Fitting a nanobody to a Mesorhizobium lipocalin-like protein

A site built largely from β-strands poses a mixed chemical problem: a binder must cover nonpolar side chains while leaving backbone groups and nearby charges with suitable partners. The target here, a lipocalin-like domain-containing protein from Mesorhizobium, presents such a site to a nanobody (VHH). All structures and binding effects described are model predictions, and experiments might show otherwise.

Target sequence: MPPGEDVPAKYVAFSGIWGGQLDGMYDGKLAVLTITRGGNVTATYAWGDVADNKPGVADGEGKIFGNTLKLRRLPNGADVSAVIQADGTLAVTYGLADRTYTGTFTKQ

Starting nanobody: QWQLVESGGGLVQAGGSLRLSCTASGFTFSKHVMGWYRQTAGNEREWVAFILNIDITMYADSVKGRFTISRDNAKNTVYLQMNSLKPEDTAVYYCATSKSGSYDDPDYWGQGTPVTVSS

Numbering is sequential along each chain and follows no antibody scheme. In the starting design, the binder's CDR2 loop rests on the target's strands through Phe50, Leu52, Ile56, Thr57 and Met58. Val33 of CDR1 and Tyr103 of CDR3 both meet target Val57. From the framework, binder Trp47 lies against target Gly48, Asp49 and Pro55, while binder Lys64 forms a salt bridge with target Asp27.

Variant 1. G101L, in CDR3, scores about level with the starting design. Binder Gly101 only grazes target Val57, Ala58 and Asp59, and leucine finds no lasting partner, while binder Tyr103 loses its packing against Val57. The added nonpolar surface apparently goes unused, and the edit is not kept.

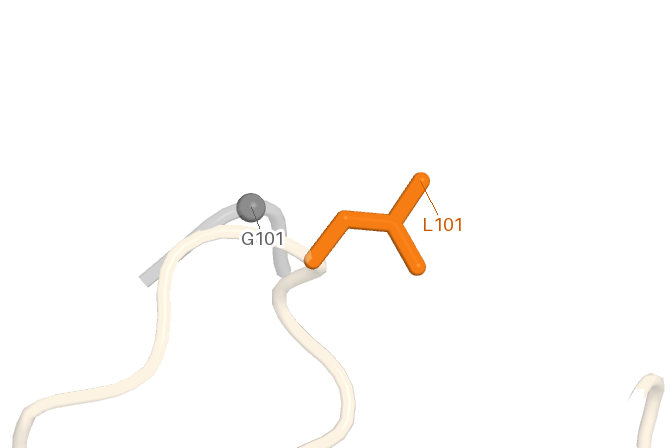
G101L, with the old side chain gray and the new one orange; target residues, blue in close-ups, are too distant to appear here. Each close-up shows one of several predicted models, with close polar atoms joined by dashes; the text goes by what most predictions agree on, which may be fewer bonds.

Variant 2. With S102A, the modelled interface deteriorates. Binder Ser102, in CDR3, makes only glancing contact with target Val57, and the alanine variant cannot be placed reliably. The edit removes a hydroxyl group, but so faint a contact does not explain the loss.

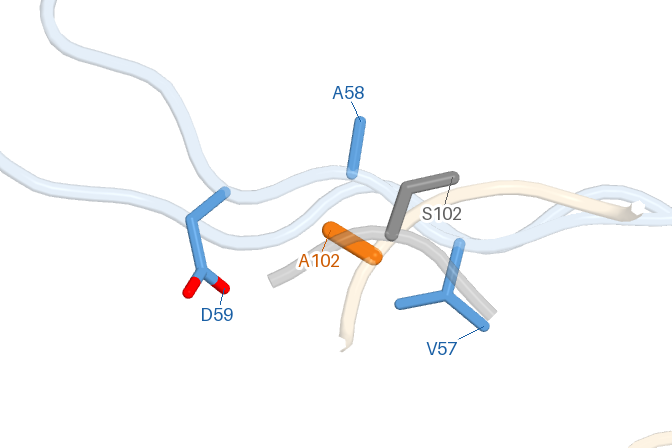
S102A beside target Val57, Ala58 and Asp59.

Variant 3. I54L+G101E is inferior to the start by the score. Binder Ile54, in CDR2, brushes target Ile17, Ala31 and Leu33, and Gly101 lies near target Asp59. A glutamate might be repelled by that aspartate, but with paired edits and an uncertain binding geometry, neither edit can be blamed.

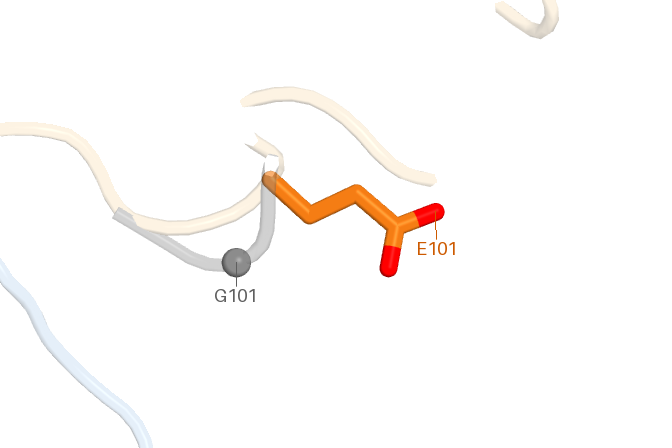
G101E, with no target residue near enough to be drawn.

Variant 4. M58D makes the modelled interface deteriorate sharply. Binder Met58 lies against target Asp27, Lys29, Ala46 and Trp47, and no dependable complex emerges once it is replaced. Aspartate probably costs twice over, giving up methionine's long nonpolar reach and bringing a negative charge toward Asp27.

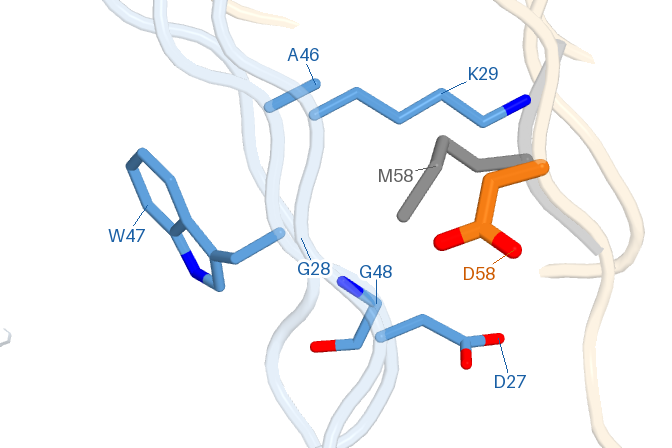
M58D laid onto the earlier design's pose, among target Asp27, Lys29, Ala46 and Trp47.

Variant 5. By the score, L52I is inferior to the starting design. Binder Leu52 rests on target Val57, whereas the isoleucine variant has no clear placement. These side chains are isomers, so shape is the likely issue: isoleucine branches closer to the backbone and may meet the valine less comfortably.

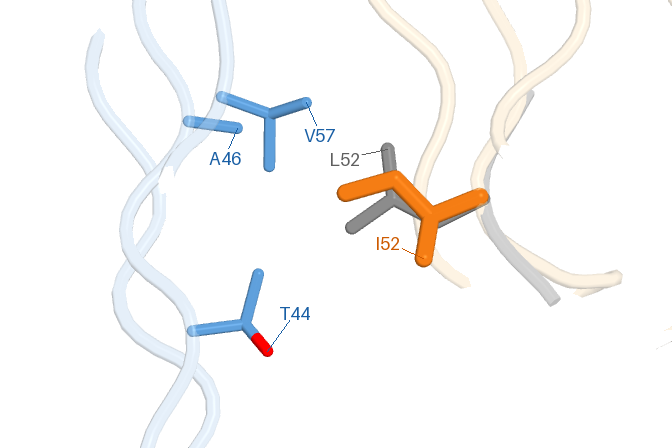
L52I near target Thr44, Ala46 and Val57.

Variant 6. F50I is far inferior by the score. The ring of binder Phe50 spreads across target Ala46, Pro55, Gly56 and Val57, and with isoleucine the nanobody's position becomes uncertain. A shorter, β-branched side chain plausibly cannot cover this patch. The start remains the best design so far.

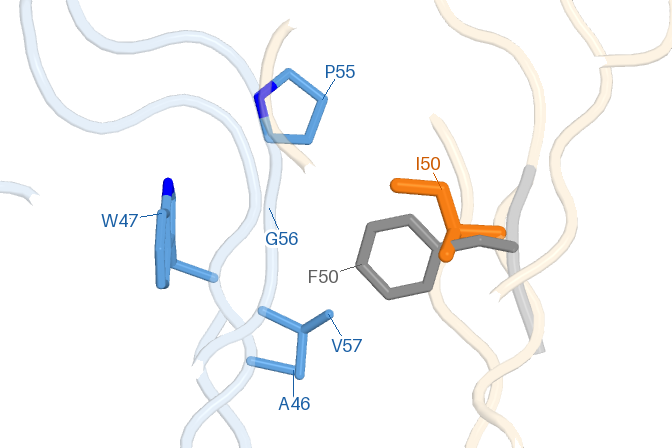
F50I facing target Ala46, Pro55, Gly56 and Val57.

Variant 7. With S102Y, the modelled interface improves. Where serine merely skims target Val57, binder Tyr102 reaches Pro75 in a target loop, and binder Leu52 gains contact with target Ala46. Aromatic rings pair well with proline rings, which probably contributes to the gain. S102Y is carried forward.

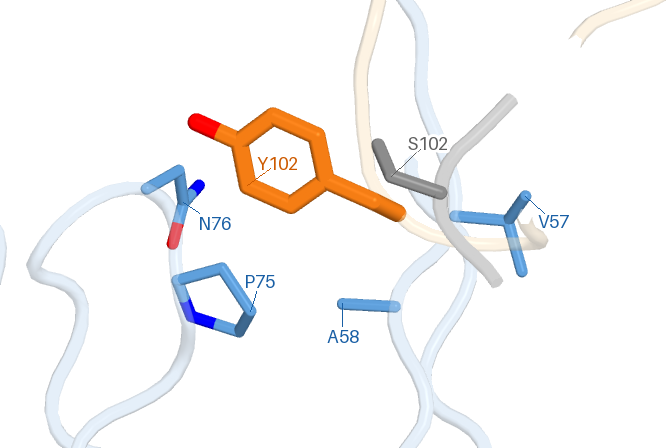
S102Y with target Val57, Ala58, Pro75 and Asn76.

Variant 8. M58D+G101R is far inferior by the score to the best design so far. The methionine beside target Ala46 and Trp47 is again removed, and neither new side chain can be located with confidence. Since M58D alone causes a large loss, it may well account for this one.

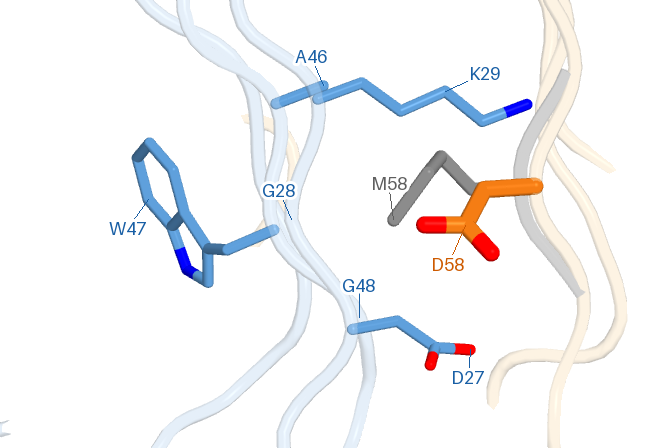
M58D superimposed on the earlier design's pose, near target Asp27, Lys29, Ala46 and Trp47.

Variant 9. Under L52Y+I56Y, the modelled interface deteriorates greatly. Beforehand, binder Leu52 touches target Ala46 and Val57, and binder Ile56 sits against target Ile17 and Lys29; afterward, the arrangement is unresolved. The larger rings may crowd CDR2 against the strands, although this variant cannot separate their effects.

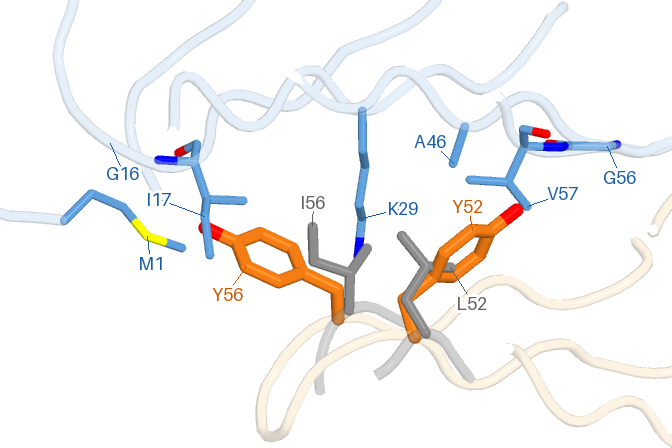
L52Y+I56Y laid onto the earlier design's pose, with target Ile17, Lys29, Ala46 and Val57.

Variant 10. Y102H+Y103I leaves the score essentially unchanged. Binder His102 gives up the contact with target Pro75. Ile103 only skims target Pro55 and Gly56, without the backbone hydrogen bond that Tyr103 makes to target Val57, and binder Leu52 loses target Ala46. The contacts do not explain why these losses are tolerated. Both tyrosines stay.

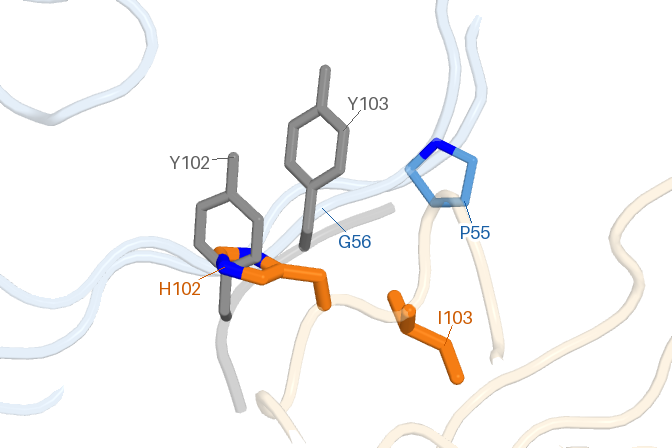
Y102H+Y103I near target Pro55 and Gly56, with the old binder laid onto the new pose.

Variant 11. F50L is about even with the best design so far. Binder Phe50 here covers target Ala46, Pro55 and Gly56, while leucine settles against target Val57. An aromatic ring thus seems dispensable. The contrast with isoleucine may reflect where the side chain branches, though S102Y is now also present. Phe50 is retained.

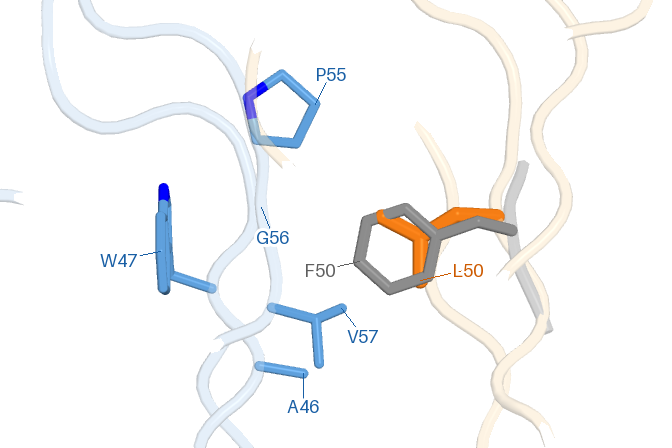
F50L beside target Ala46, Pro55, Gly56 and Val57.

Variant 12. M58E+Y102W brings a steep deterioration of the modelled interface. The edits replace binder Met58, next to target Asp27, and binder Tyr102, on target Pro75, and yield no trustworthy pose. Glutamate restores length relative to aspartate but keeps the charge, so repulsion is plausible. The tryptophan's share is unknown.

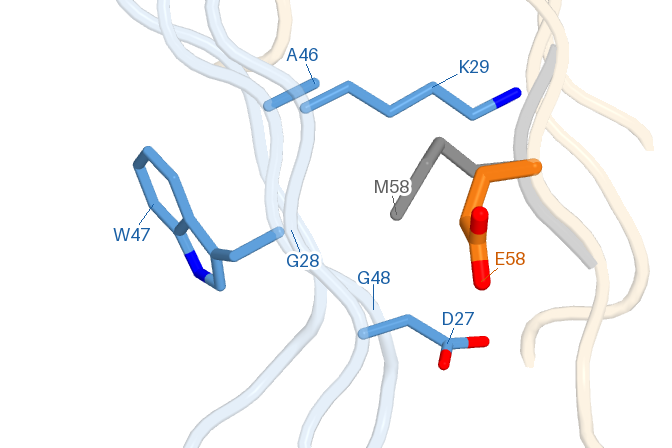
M58E overlaid on the earlier design's pose, among target Asp27, Lys29, Ala46 and Trp47.

Variant 13. The pair I54W+I56W is greatly inferior by the score. Binder Ile54 lightly touches target Ala31 and Leu33, and Ile56 leans on target Ile17 and Lys29; where the tryptophans would sit is unclear. As in variant 9, a large ring at position 56 accompanies a large loss, suggesting limited room without isolating the cause.

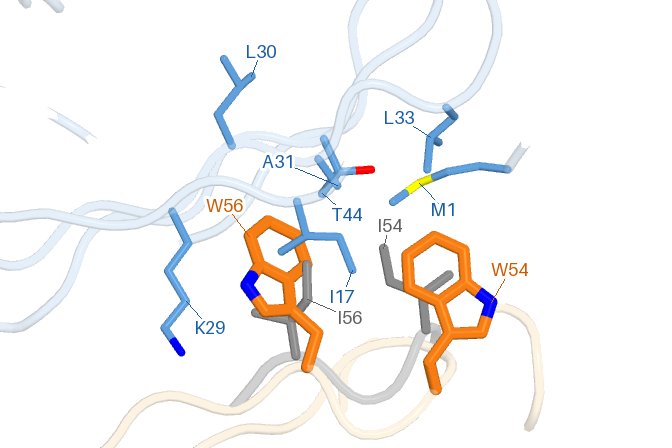
I54W+I56W with target Ile17, Lys29, Ala31 and Leu33.

Variant 14. With I54Y+M58Y, the modelled interface deteriorates severely. One edit changes the peripheral binder Ile54, the other removes methionine from its seat between target Lys29, Ala46 and their neighbors, and no reliable placement results. The old contacts make position 58 the likelier cause.

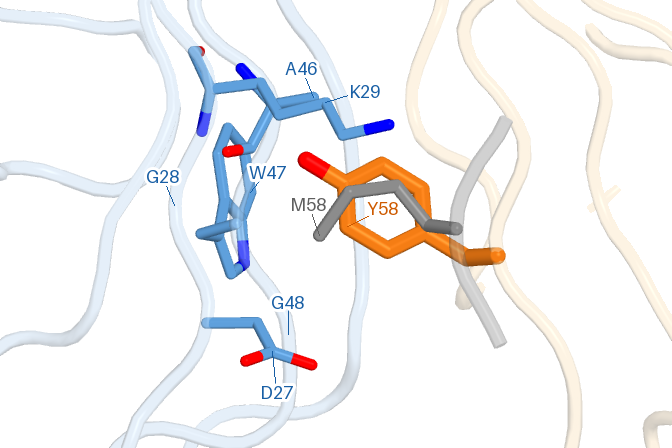
M58Y among target Asp27, Lys29, Ala46 and Trp47.

Variant 15. M58Y alone is far inferior by the score. Its pose is likewise uncertain, so this edit suffices for a loss like that of variant 14. Tyrosine is uncharged, which means charge cannot explain every result at binder position 58. More likely, the niche beside target Ala46 and Trp47 suits methionine's slender, flexible, nonpolar chain.

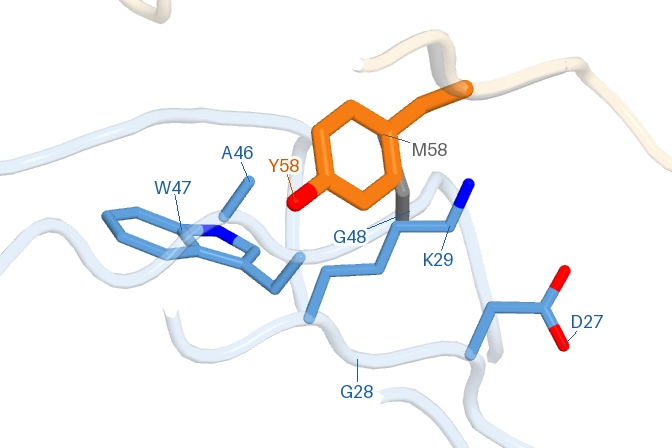
M58Y laid onto the earlier design's pose, beside target Asp27, Lys29, Ala46 and Trp47.

Variant 16. D104Q, in CDR3, is superior by the score. Binder Asp104 simply rests against target Lys54. Glutamine keeps that contact and adds hydrogen bonds to target Asn53 and the Lys54 backbone. An acid might look the natural partner for lysine, but the longer amide can donate hydrogen bonds, which appears to suit this loop better. D104Q is carried forward with S102Y.

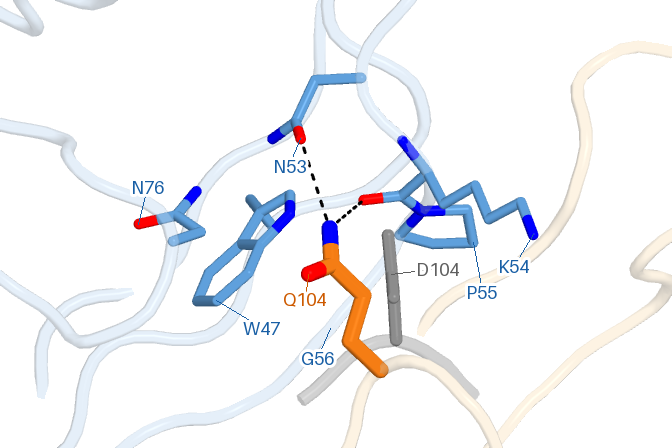
D104Q with target Asn53, Lys54 and Pro55.

Variant 17. Under L52Y+T57Y, the modelled interface improves. Binder Leu52 touches target Ala46 and Val57, whereas Tyr52 spans target Thr44, Val57 and Asp59 and hydrogen-bonds to Asp59. Binder Tyr57 preserves threonine's backbone hydrogen bond with target Lys29. Nearby, binder Ile56 leaves target Ile17 and Lys29, binder Asp55 takes up Ile17, and binder Met58 adds target Gly28. The contacts point toward Tyr52, but neither edit is tested alone. Both are kept, and I56Y becomes the stronger suspect in variant 9.

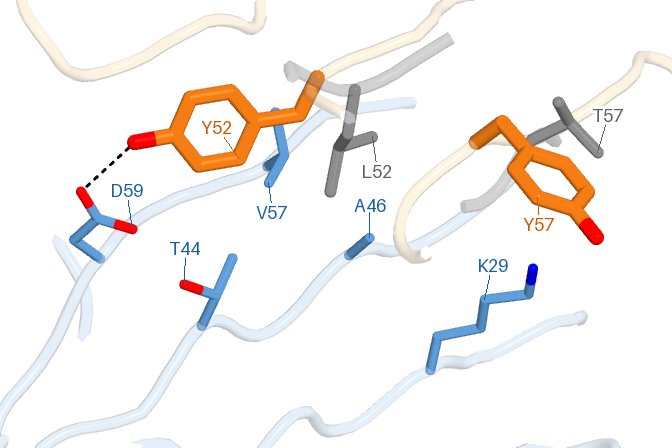
L52Y+T57Y with target Lys29, Thr44, Val57 and Asp59.

Variant 18. Q104S is inferior by the score to the best design so far. Binder Ser104 only grazes target Trp47, Lys54, Pro55 and Gly56, and glutamine's hydrogen bonds to target Asn53 and Lys54 disappear. Serine can also donate a hydrogen bond, so reach seems to matter as well as polarity.

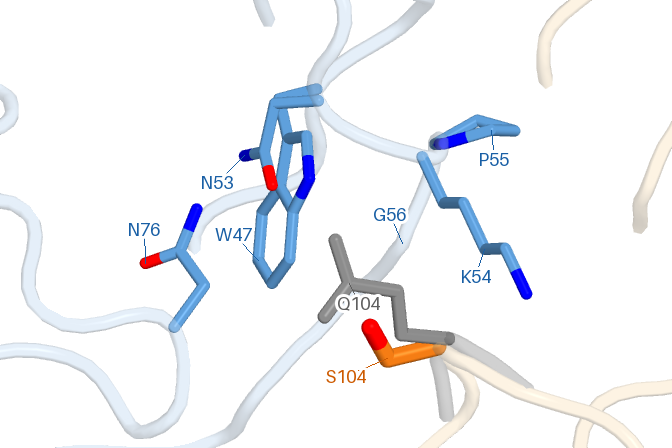
Q104S near target Asn53, Lys54, Pro55 and Gly56.

Variant 19. G101R makes no appreciable difference to the score. Binder Gly101 scarcely meets target Val57, while arginine forms a salt bridge with target Asp59, and binder Tyr52 loses contact with target Thr44. That loss, or the cost of desolvating and ordering arginine, may offset the new pairing. Glycine stays.

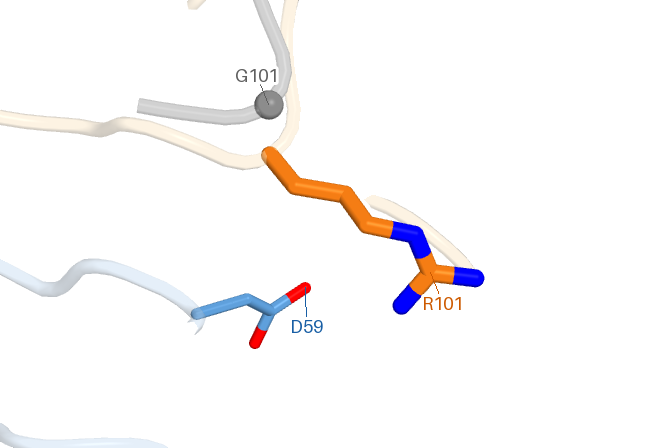
G101R with target Asp59.

The best design overall is variant 17, which carries L52Y+T57Y+S102Y+D104Q and is far superior to the start by the score.

Final nanobody: QWQLVESGGGLVQAGGSLRLSCTASGFTFSKHVMGWYRQTAGNEREWVAFIYNIDIYMYADSVKGRFTISRDNAKNTVYLQMNSLKPEDTAVYYCATSKSGYYQDPDYWGQGTPVTVSS

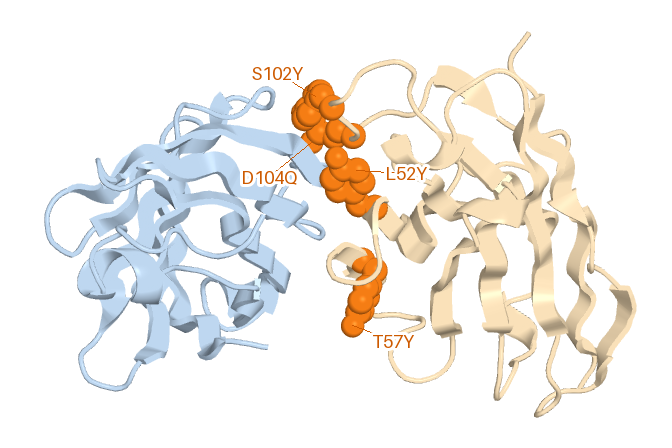
The whole final complex, with the target pale blue, the binder pale orange and the side chains that differ from the start as orange spheres.

The final interface is predicted with confidence, and the predictions favor a nonpolar center with well-placed polar groups around it. Binder Val33, Phe50, Tyr52 and Ile56 gather on target Val57, whose backbone pairs with that of binder Tyr103. Position 50 accepts phenylalanine or leucine. Position 58 looks the most demanding, with methionine preferred over every replacement tried. In the framework, binder Trp47 covers target Gly48 and Pro55, and binder Lys64 pairs with target Asp27, although binder Asp61 puts a like charge near that same aspartate.

Around this center, the predictions favor side chains long enough to reach a partner. Binder Tyr102 lies against target Trp47, Ala58, Pro75 and Asn76 in the final model, though histidine is tolerated there alongside Y103I. Binder Gln104 hydrogen-bonds to the target's Asn53–Lys54 loop, where binder Asp105 adds a salt bridge. Binder Tyr52, introduced together with Tyr57, reaches target Asp59. Enlarging position 101 brings no predicted benefit. The changes to avoid, by these predictions, are acids or tyrosine at 58, isoleucine at 50 or 52, alanine at 102, short side chains at 104 and, less certainly, bulky aromatic rings at 56.